The target was ribosomal protein uL23 of Listeria monocytogenes serovar 1/2a, a component of the large ribosomal subunit. Its site combined charged and hydrophobic side chains from helices, a strand and adjoining loops, and the binder was an antibody Fv.

Target sequence: MDARDIIKRPVVTEESTSILDDKKYTFEVDTRATKTQVKYAVEEIFDVKVAKVNVMNYKGKLKRMGRYAGYTNKRRKAIVTVTADSKEIQFFEV

Starting Fv: VH: QVQLVQSGAEVKKPGASVKVSCKGSGYTFYRHDLHWVRQAPGQRLEWIGEIMPQFRMPKYNQKFKGRVTLTVDISASTAYMELSSLRSEDTAVYYCARDYPIRRGTSYFDIWGQGTLVTVSS VL: DVVMTQSPLSLPVTPGEPASISCRSSQSLLDSDGNNYLNWYLQKPGQSPQLLIYGVSNRFSGVPDRFSGSGSGTDFTLKISRVEAEDVGVYYCMQYLQTPYTFGQGTKVEIK

Structure prediction before any mutation:
Amino acid sequence: MDARDIIKRPVVTEESTSILDDKKYTFEVDTRATKTQVKYAVEEIFDVKVAKVNVMNYKGKLKRMGRYAGYTNKRRKAIVTVTADSKEIQFFEV
Amino acid sequence: QVQLVQSGAEVKKPGASVKVSCKGSGYTFYRHDLHWVRQAPGQRLEWIGEIMPQFRMPKYNQKFKGRVTLTVDISASTAYMELSSLRSEDTAVYYCARDYPIRRGTSYFDIWGQGTLVTVSS
Amino acid sequence: DVVMTQSPLSLPVTPGEPASISCRSSQSLLDSDGNNYLNWYLQKPGQSPQLLIYGVSNRFSGVPDRFSGSGSGTDFTLKISRVEAEDVGVYYCMQYLQTPYTFGQGTKVEIK
């Protein structure tokens, strides 16, 4: 699985922004991605060294369509901690 | 067919700004980084910067001292380069180019836009 | 910035004859991964640049085998074994080891 398929997009919320000073970055990742795949993908894409990866799964919301029911989009997020001597990852226009 | 189509030629006065567009088609726009390169008359190619559309993460050649802004509109499959405080030496053809990564840290520009002539004259 | 220096800057060639273009970098383009970060581009008259060679010696799809690249470290060479009329234009080497990415001055290849 290509690194750009593993790391889908940055998650930019009040919570995720509050931890940027600790060099912790939140991404939406492929639902099948392992911690090791996320680590490798972030290091490849952003040219940093990753110290730690924490992953979280979200089931989405239950939706009903006529007589059928199912969950909307499952999501997987990762909080990636880079090493102190790594450069910062900037997601916004400078 | 994969292509990059740029906006038309522009004539500007010193001190003005210009915004050049680059529309990608025939591929998944957000999965490829885009670079901007310019060529003044009779001069070498000069790298301006790049943007990762997937992450909206630009990188700039420091030569431009914050005069350049790279943005994307993923839903329109379009990238933009804005250059402000124009000078006569900014007269050039401006190209966008798609980055095709081979492996970690290795890439090449496989598709180039047709170029946009920007003329700065008083 | 890494300075890229090409020679010659102008290269008139008789059709069917070989051509050789030198590219020298101000610092080594050889990274710890064992790769040299150098590409070659051709800009034909009135056209956008097009990729010829990536990673020193790898021909891009559709590039004729009369084009070959070689070199390592700070010294790189592009060779055309038999120049054809369609090969006219300006050839640029480019380093992509570190930003800002930089190009050579260009070598104008022309017939005669």
């Amino acid at each position: 699985m290509d690194a750009r398929d593993i790391i889908k997009r940055p998650v930019v919320t009040e919570e995720s922004t509050s931890i940027l000073d600790d060099k912790k970055y939140t991404f939406e990742v492929d639902t099948r991605a392992t911690k090791t795949q996320v680590k490798y993908a972030v290091e490849e894409i952003f040219d940093v060294k990753v110290a730690k990866v924490n992953v979280m799964n979200y089931k989405g919301k239950l939706k009903r369509m006529g007589r059928y029911a199912g969950y909307t989009n499952k999501r997987r997020k990762a909080i990636v901690t880079v090493t102190a001597d790594s450069k910062e990852i900037q997601f916004f226009e400078v | 067919q994969v292509q990059l189509v740029q906006s038309g030629a522009e004539v500007k006065k010193p001190g003005a700004s210009v915004k050049v567009s680059c529309k990608g088609s025939g591929y998944t726009f957000y999965r490829h980084d885009l670079h901007w390169v310019r060529q003044a008359p009779g001069q070498r190619l000069e790298w301006i910067g790049e943007i990762m559309p997937q992450f909206r993460m630009p990188k700039y050649n420091q030569k431009f001292k914050g005069r350049v802004t790279l943005t994307v509109d993923i839903s329109a499959s379009t990238a933009y380069m804005e250059l402000s405080s124009l000078r006569s030496e900014d007269t050039a053809v401006y190209y966008c180019a798609r980055d095709y990564p081979i492996r970690r840290g290795t890439s090449y520009f496989d598709i180039w836009g047709q170029g946009t002539l920007v003329t700065v004259s008083s | 910035d890494v300075v890229m220096t090409q020679s010659p800057l102008s290269l008139p060639v008789t059709p069917g004859e070989p051509a050789s273009i030198s590219c020298r970098s101000s610092q080594s383009l050889l990274d710890s991964d064992g790769n040299n970060y150098l590409n070659w581009y051709l800009q034909k008259p009135g056209q956008s640049p097009q990729l010829l060679i990536y990673g020193v010696s790898n021909r891009f799809s559709g590039v004729p085998d009369r084009f070959s690249g070689s070199g390592s470290g700070t010294d790189f060479t592009l060779k055309i074994s038999r120049v054809e009329a369609e090969d006219v234009g300006v050839y640029y080497c480019m380093q992509y080891l570190q930003t800002p990415y930089t190009f050579g001055q260009g070598t104008k290849v022309e017939i005669k």

Heavy and light chain residues are prefixed H: and L:, target residues have no prefix, and numbering is sequential along each chain. All structures and outcomes were computed predictions, not laboratory measurements.

At the start, H:Arg31 and H:Asp33 in CDR-H1 formed salt bridges with Asp5 and Arg4, respectively. In CDR-H2, H:Gln54 hydrogen-bonded to the target backbone, while H:Phe55 lay against Ile7, Arg9, Pro10, Ile45 and Phe46.

Round 1 combined H:R31S with H:P101R, and predicted binding was unchanged. Serine removed the charge that had paired with Asp5, while arginine replaced a CDR-H3 proline with no steady target contact. The variant could not be placed reliably on the target, so whether the mutations offset each other was unclear.

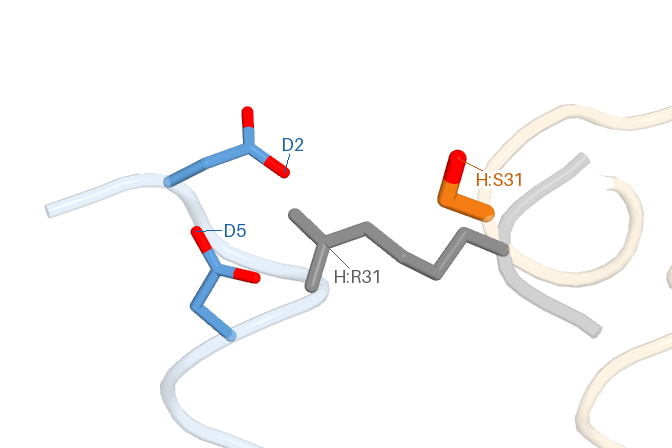
H:R31S near Asp2 and Asp5, with the old side chain in gray, the new one in orange and target residues in blue. Here and below, any dashes link polar atoms that lie close in one sampled model; the discussion ignores those that don't recur across predictions.

In round 2, H:R104V was predicted to weaken binding. This CDR-H3 arginine had rested against Glu44. A short, uncharged valine probably suited that acidic surface less well, although its own contacts were uncertain.

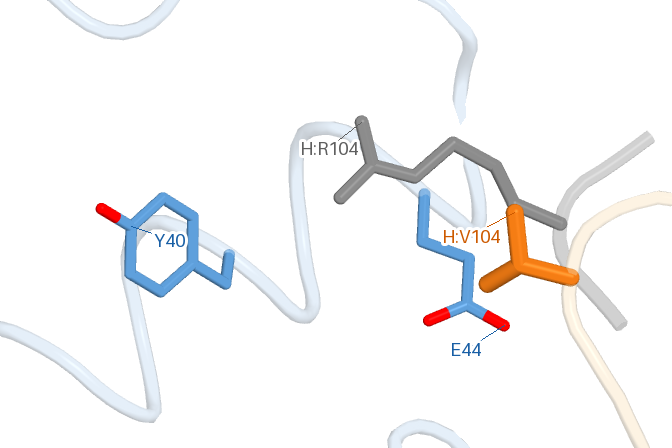
H:R104V with Tyr40 and Glu44.

Round 3 paired H:M52Q with H:M57Y and left predicted affinity about the same. H:Gln52, like the methionine, only grazed the target. H:Tyr57 kept the packing against Phe46 and Ile89, lost Gln90 and hydrogen-bonded to Lys87. The Fv also shifted, trading contacts elsewhere without a net advantage.

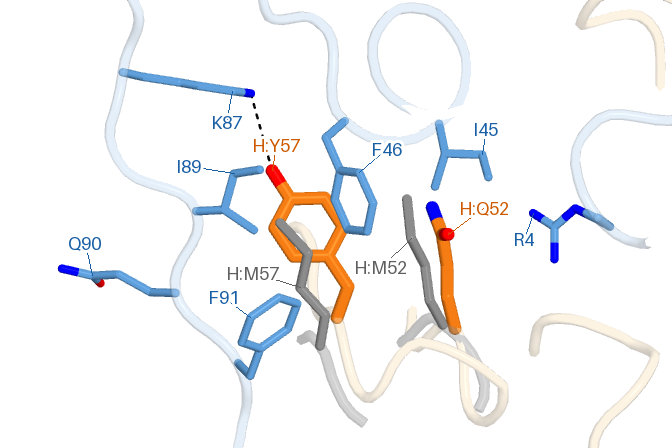
H:M52Q and H:M57Y among Arg4, Ile45, Phe46, Lys87 and Ile89.

The predicted effect of H:Q54V in round 4 was negative. Glutamine had hydrogen-bonded to the backbone of Arg4, Ile7 and Lys8. The valine side chain cannot form such bonds, which may explain why no dependable binding orientation emerged.

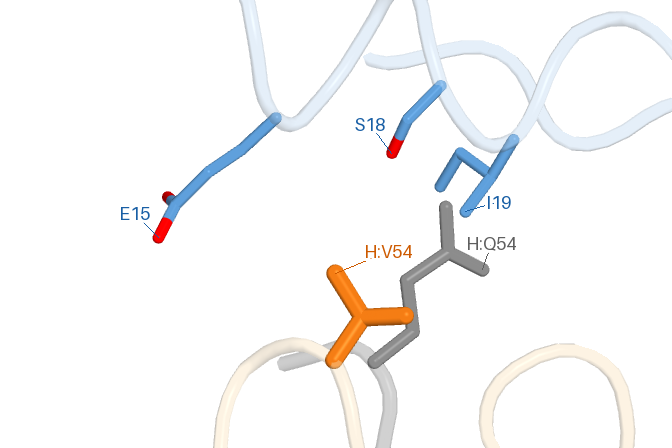
H:Q54V with Glu15, Ser18 and Ile19, the old binder overlaid on the new pose.

Round 5 joined H:R31S to H:T106I, and predicted affinity was lower. The charge facing Asp5 was again removed, whereas H:Thr106 in CDR-H3 had no steady contact to lose. With the complex poorly defined, the decline could not be assigned to either mutation.

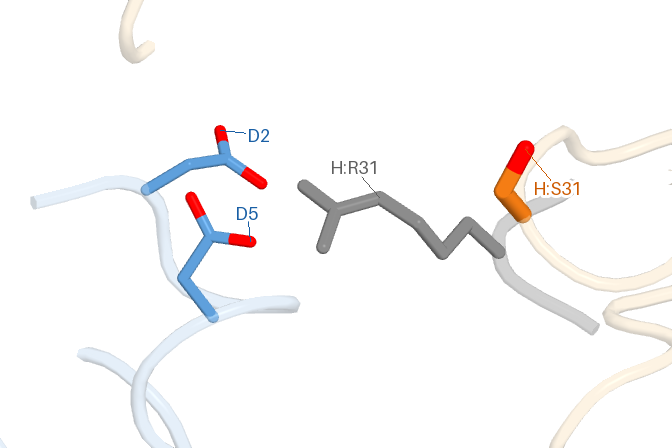
H:R31S beside Asp2 and Asp5.

In round 6, H:Q54M reduced predicted binding. Methionine approximates glutamine in length but lacks the amide that bonded to the target backbone. The modelled arrangement was uncertain, but the outcome suggested that reach alone was insufficient here.

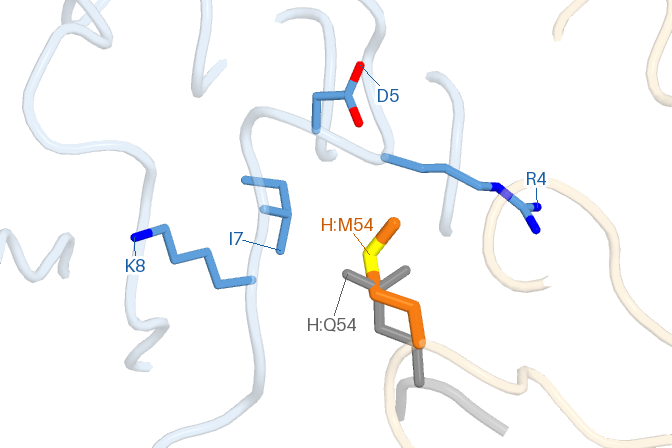
H:Q54M with Arg4, Asp5, Ile7 and Lys8.

Round 7 introduced H:M52I, which was predicted to weaken binding. The methionine had only brushed Arg4, Ile45 and Phe46, and the variant had no reliable placement, so contacts explained little. Isoleucine branches close to the backbone and may have fitted CDR-H2 less easily.

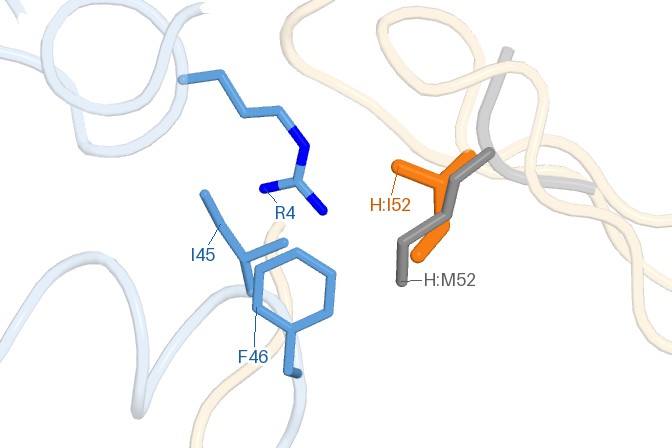
H:M52I near Arg4, Ile45 and Phe46.

Round 8 combined H:P58A with H:P101R, and predicted affinity was much higher. H:Ala58 gave up the proline's contact with Glu93, while H:Arg101 approached the similarly charged Arg4, neither an obvious benefit. Elsewhere, H:Met52 settled against Phe46, H:Arg104 moved from Glu44 to Glu43, and H:Gln54 packed against Arg4 while losing its bond to the Lys8 backbone. Replacing two rigid prolines may have let the loops seat better, but their contributions were not separated. Both mutations entered the parent sequence, which until then had been the starting Fv.

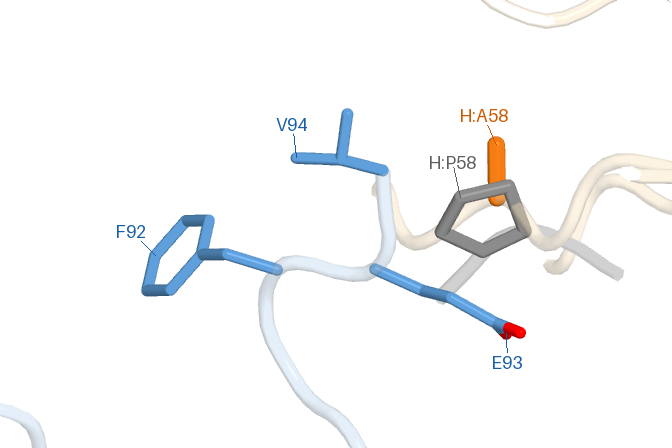
H:P58A alongside Phe92, Glu93 and Val94.

In round 9, H:D33T had a negative predicted effect. The salt bridge to Arg4 became a hydrogen bond, and H:Arg31 lost a salt bridge that it made with Asp2 in the parent sequence. New hydrogen bonds nearby did not appear to compensate, suggesting that Arg4 was better served by a negatively charged partner.

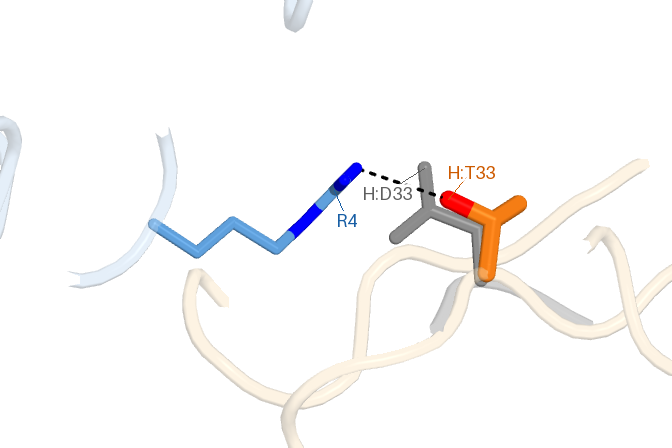
H:D33T with Arg4.

With H:D33W and H:Q54D in round 10, predicted binding was sharply reduced. Tryptophan put a bulky ring in place of the partner of Arg4, and aspartate lacked the amide that had bonded to the backbone of Arg4 and Ile7. Either loss could have mattered, and no trustworthy complex was obtained.

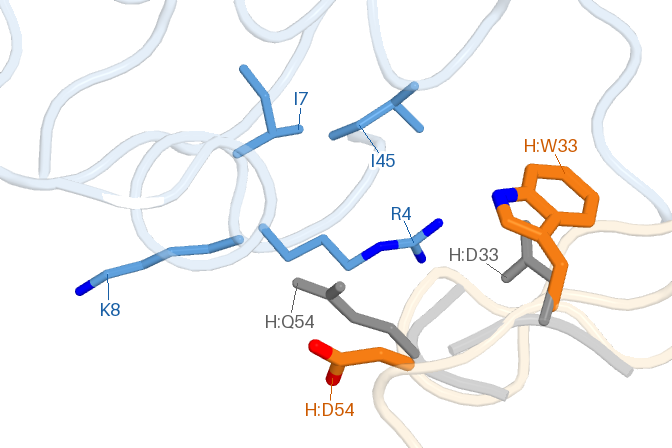
H:D33W and H:Q54D among Arg4, Ile7, Lys8 and Ile45.

Round 11 tested H:M52V, and predicted affinity was far lower. In this parent sequence the methionine leaned on Phe46, which valine was probably too short to reach. The new geometry was unreliable, but the series suggested a preference for a long, flexible side chain: valine and isoleucine both fared poorly, whereas glutamine had been tolerated alongside H:M57Y.

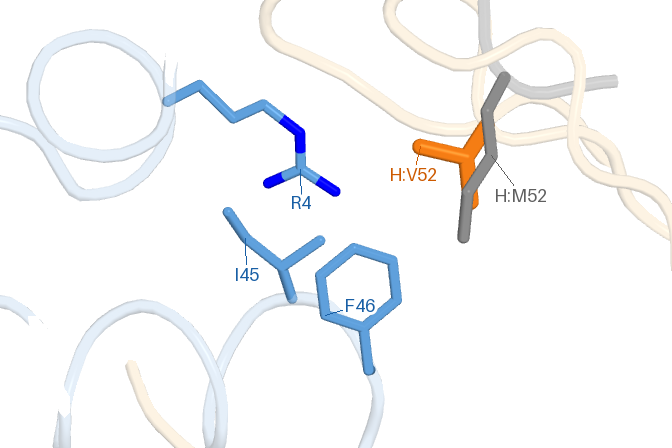
H:M52V with Arg4, Ile45 and Phe46.

In round 12, H:Y30T was predicted to strengthen binding. The CDR-H1 tyrosine had made no steady contact, and threonine only skimmed Arg4. However, the H:Arg31 backbone and H:Gln54 gained hydrogen bonds to Arg4, and L:Asp33 in CDR-L1 formed a salt bridge with Lys49. The benefit therefore seemed indirect, perhaps because a smaller residue let its neighbours settle. The mutation was carried forward.

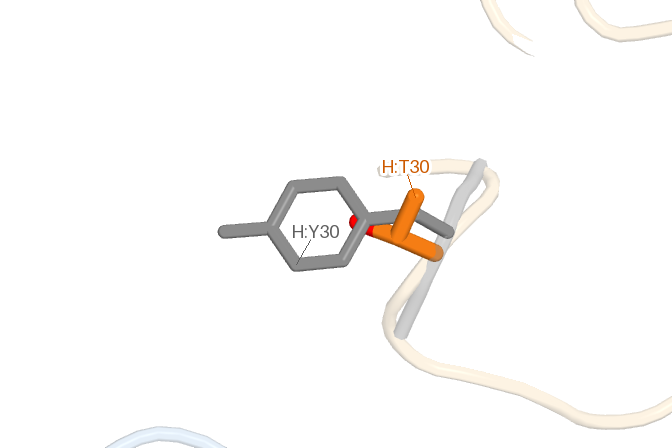
H:Y30T, with no target residue near enough to be drawn.

Round 13 brought together H:Q54W and H:R101W, with a strongly negative predicted effect. H:Gln54 had been bonding to Arg4 and Ile7, while H:Arg101 by now lay against Glu44 and Ile45. Two large rings may have crowded the site as well as removing polar interactions, though the structure was too uncertain to show this.

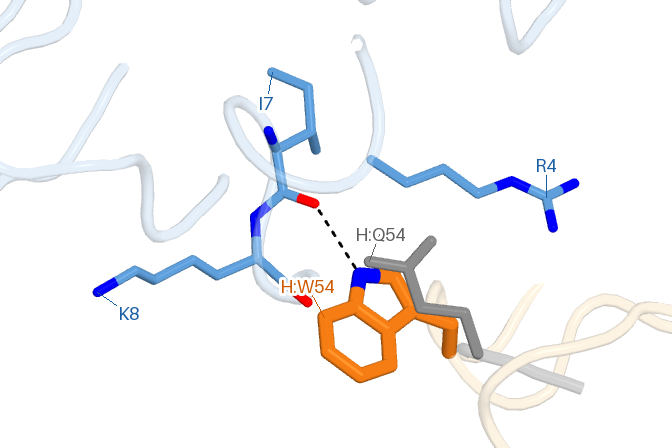
H:Q54W near Arg4, Ile7 and Lys8.

In round 14, H:R101M alone greatly lowered predicted affinity. Methionine packed against Arg4 but no longer against Glu44 and Ile45. The Fv shifted, separating H:Arg31 from Asp2 and H:Met52 from Phe46. Arginine thus appeared to help hold the binding orientation, a role that outweighed any repulsion from Arg4.

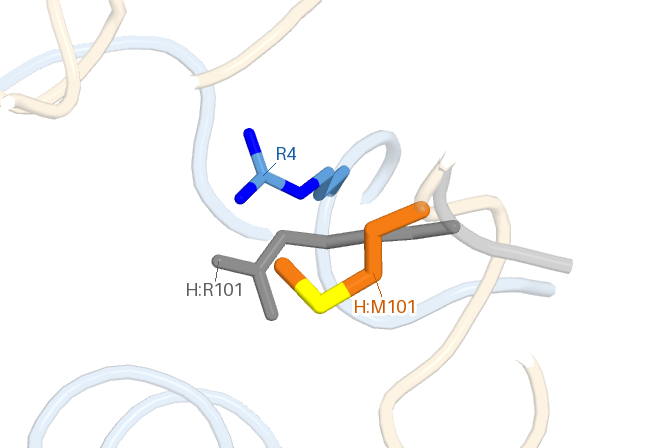
H:R101M with Arg4, the old binder overlaid on the new pose.

Predicted binding was essentially unchanged by H:I51Q and H:A58Y in round 15. H:Gln51 lost a marginal contact with Val94. H:Ala58 had shared a backbone hydrogen bond with Phe92, whereas tyrosine packed against Phe92 and Val94. The backbone bond from H:Arg56 to Val94 also disappeared, so added packing may simply have balanced lost bonds. Neither mutation was kept.

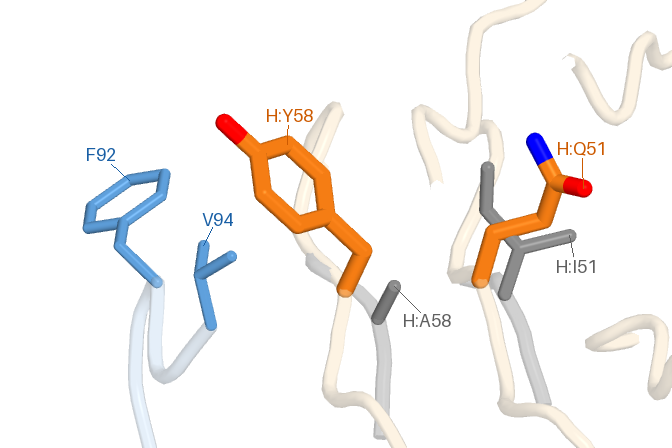
H:I51Q and H:A58Y beside Phe92 and Val94.

Round 16 introduced H:R104Y, whose predicted effect was neutral. Tyrosine covered the same residues as arginine: Glu43, Asp47, Val48 and Lys49. Together with the valine result in an earlier background, this suggested that size mattered more than charge here. The parent sequence retained arginine.

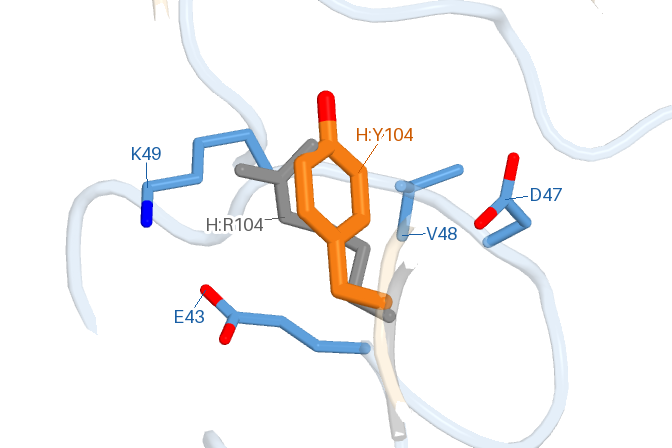
H:R104Y with Glu43, Asp47, Val48 and Lys49.

In round 17, H:F55M with H:A58S was predicted to weaken binding greatly. Methionine touched the same residues as phenylalanine, and serine kept the backbone bond to Phe92. Elsewhere, H:Arg31 lost its salt bridge with Asp2, and both it and H:Gln54 lost hydrogen bonding to Arg4. The rigid ring may have braced this network better than a flexible chain, but a contribution from serine could not be excluded.

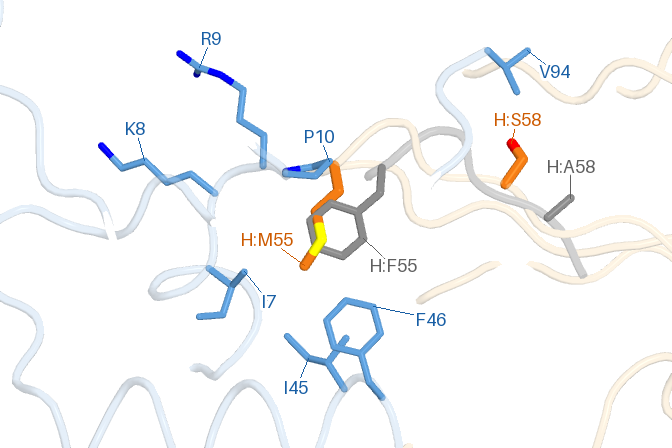
H:F55M and H:A58S among Ile7, Arg9, Pro10, Ile45, Phe46 and Val94.

Round 18 tested H:R31K, and predicted binding was slightly improved. Lysine preserved the salt bridges to Asp2 and Asp5 and packed against Arg4 in place of a backbone hydrogen bond. H:Gln54 lost a bond to Arg4, and the CDR-H2 backbone bonds to Phe92 and Val94 disappeared, so the contacts did not explain the small gain. The mutation was retained.

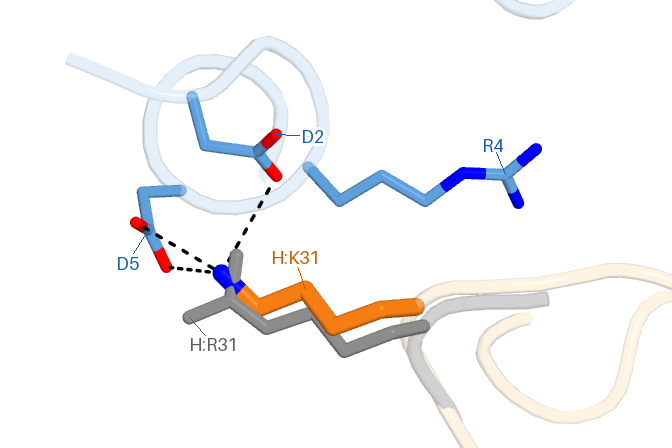
H:R31K with Asp2, Arg4 and Asp5.

The best design carried H:Y30T, H:R31K, H:P58A and H:P101R. Its interface was modelled with confidence, and its predicted affinity was far higher than that of the starting Fv.

Final Fv: VH: QVQLVQSGAEVKKPGASVKVSCKGSGYTFTKHDLHWVRQAPGQRLEWIGEIMPQFRMAKYNQKFKGRVTLTVDISASTAYMELSSLRSEDTAVYYCARDYRIRRGTSYFDIWGQGTLVTVSS VL: DVVMTQSPLSLPVTPGEPASISCRSSQSLLDSDGNNYLNWYLQKPGQSPQLLIYGVSNRFSGVPDRFSGSGSGTDFTLKISRVEAEDVGVYYCMQYLQTPYTFGQGTKVEIK

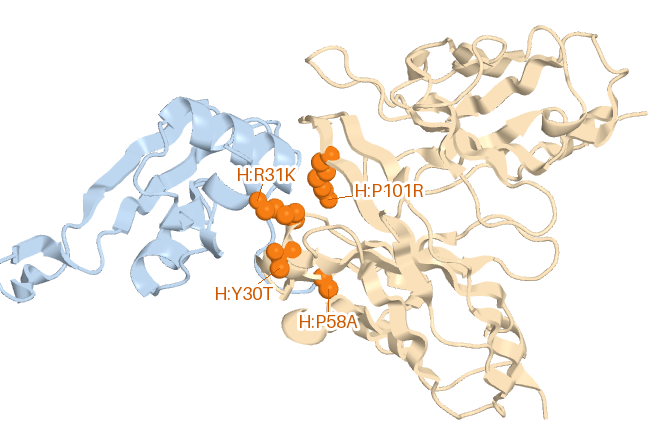
The whole final complex, with the target in pale blue, the binder in pale orange and side chains that differ from the start as orange spheres.

Near the target's N-terminus, the predictions favored complementary charges and hydrogen bonds: a positive H:Lys31 for Asp2 and Asp5, a negative H:Asp33 for Arg4, and the amide of H:Gln54 for the backbone of Arg4 and Ile7. Beside these, the aromatic H:Phe55 covered the largely hydrophobic patch around Ile7, Pro10, Ile45 and Phe46, with the flexible H:Met52 on Phe46 and H:Met57 on Phe91.

From Glu43 to Lys49, they favored H:Arg101 against Glu44 and Ile45, and a large residue such as H:Arg104 or H:Tyr104. This side was completed by hydrogen bonds from H:Gly105 and L:Tyr37 to Asp47 and a salt bridge from L:Asp33 to Lys49. At the margins, the small H:Thr30 was preferred to tyrosine, while H:Ala58 could give way to tyrosine, at least alongside H:I51Q.

The changes to avoid, by these predictions, were short branched replacements for H:Met52 or H:Arg104, hydrophobic replacements for H:Gln54 or H:Arg101, and loss of the charge on H:Asp33. Keeping the ring of H:Phe55 also appeared prudent, although its replacement was tested only in combination.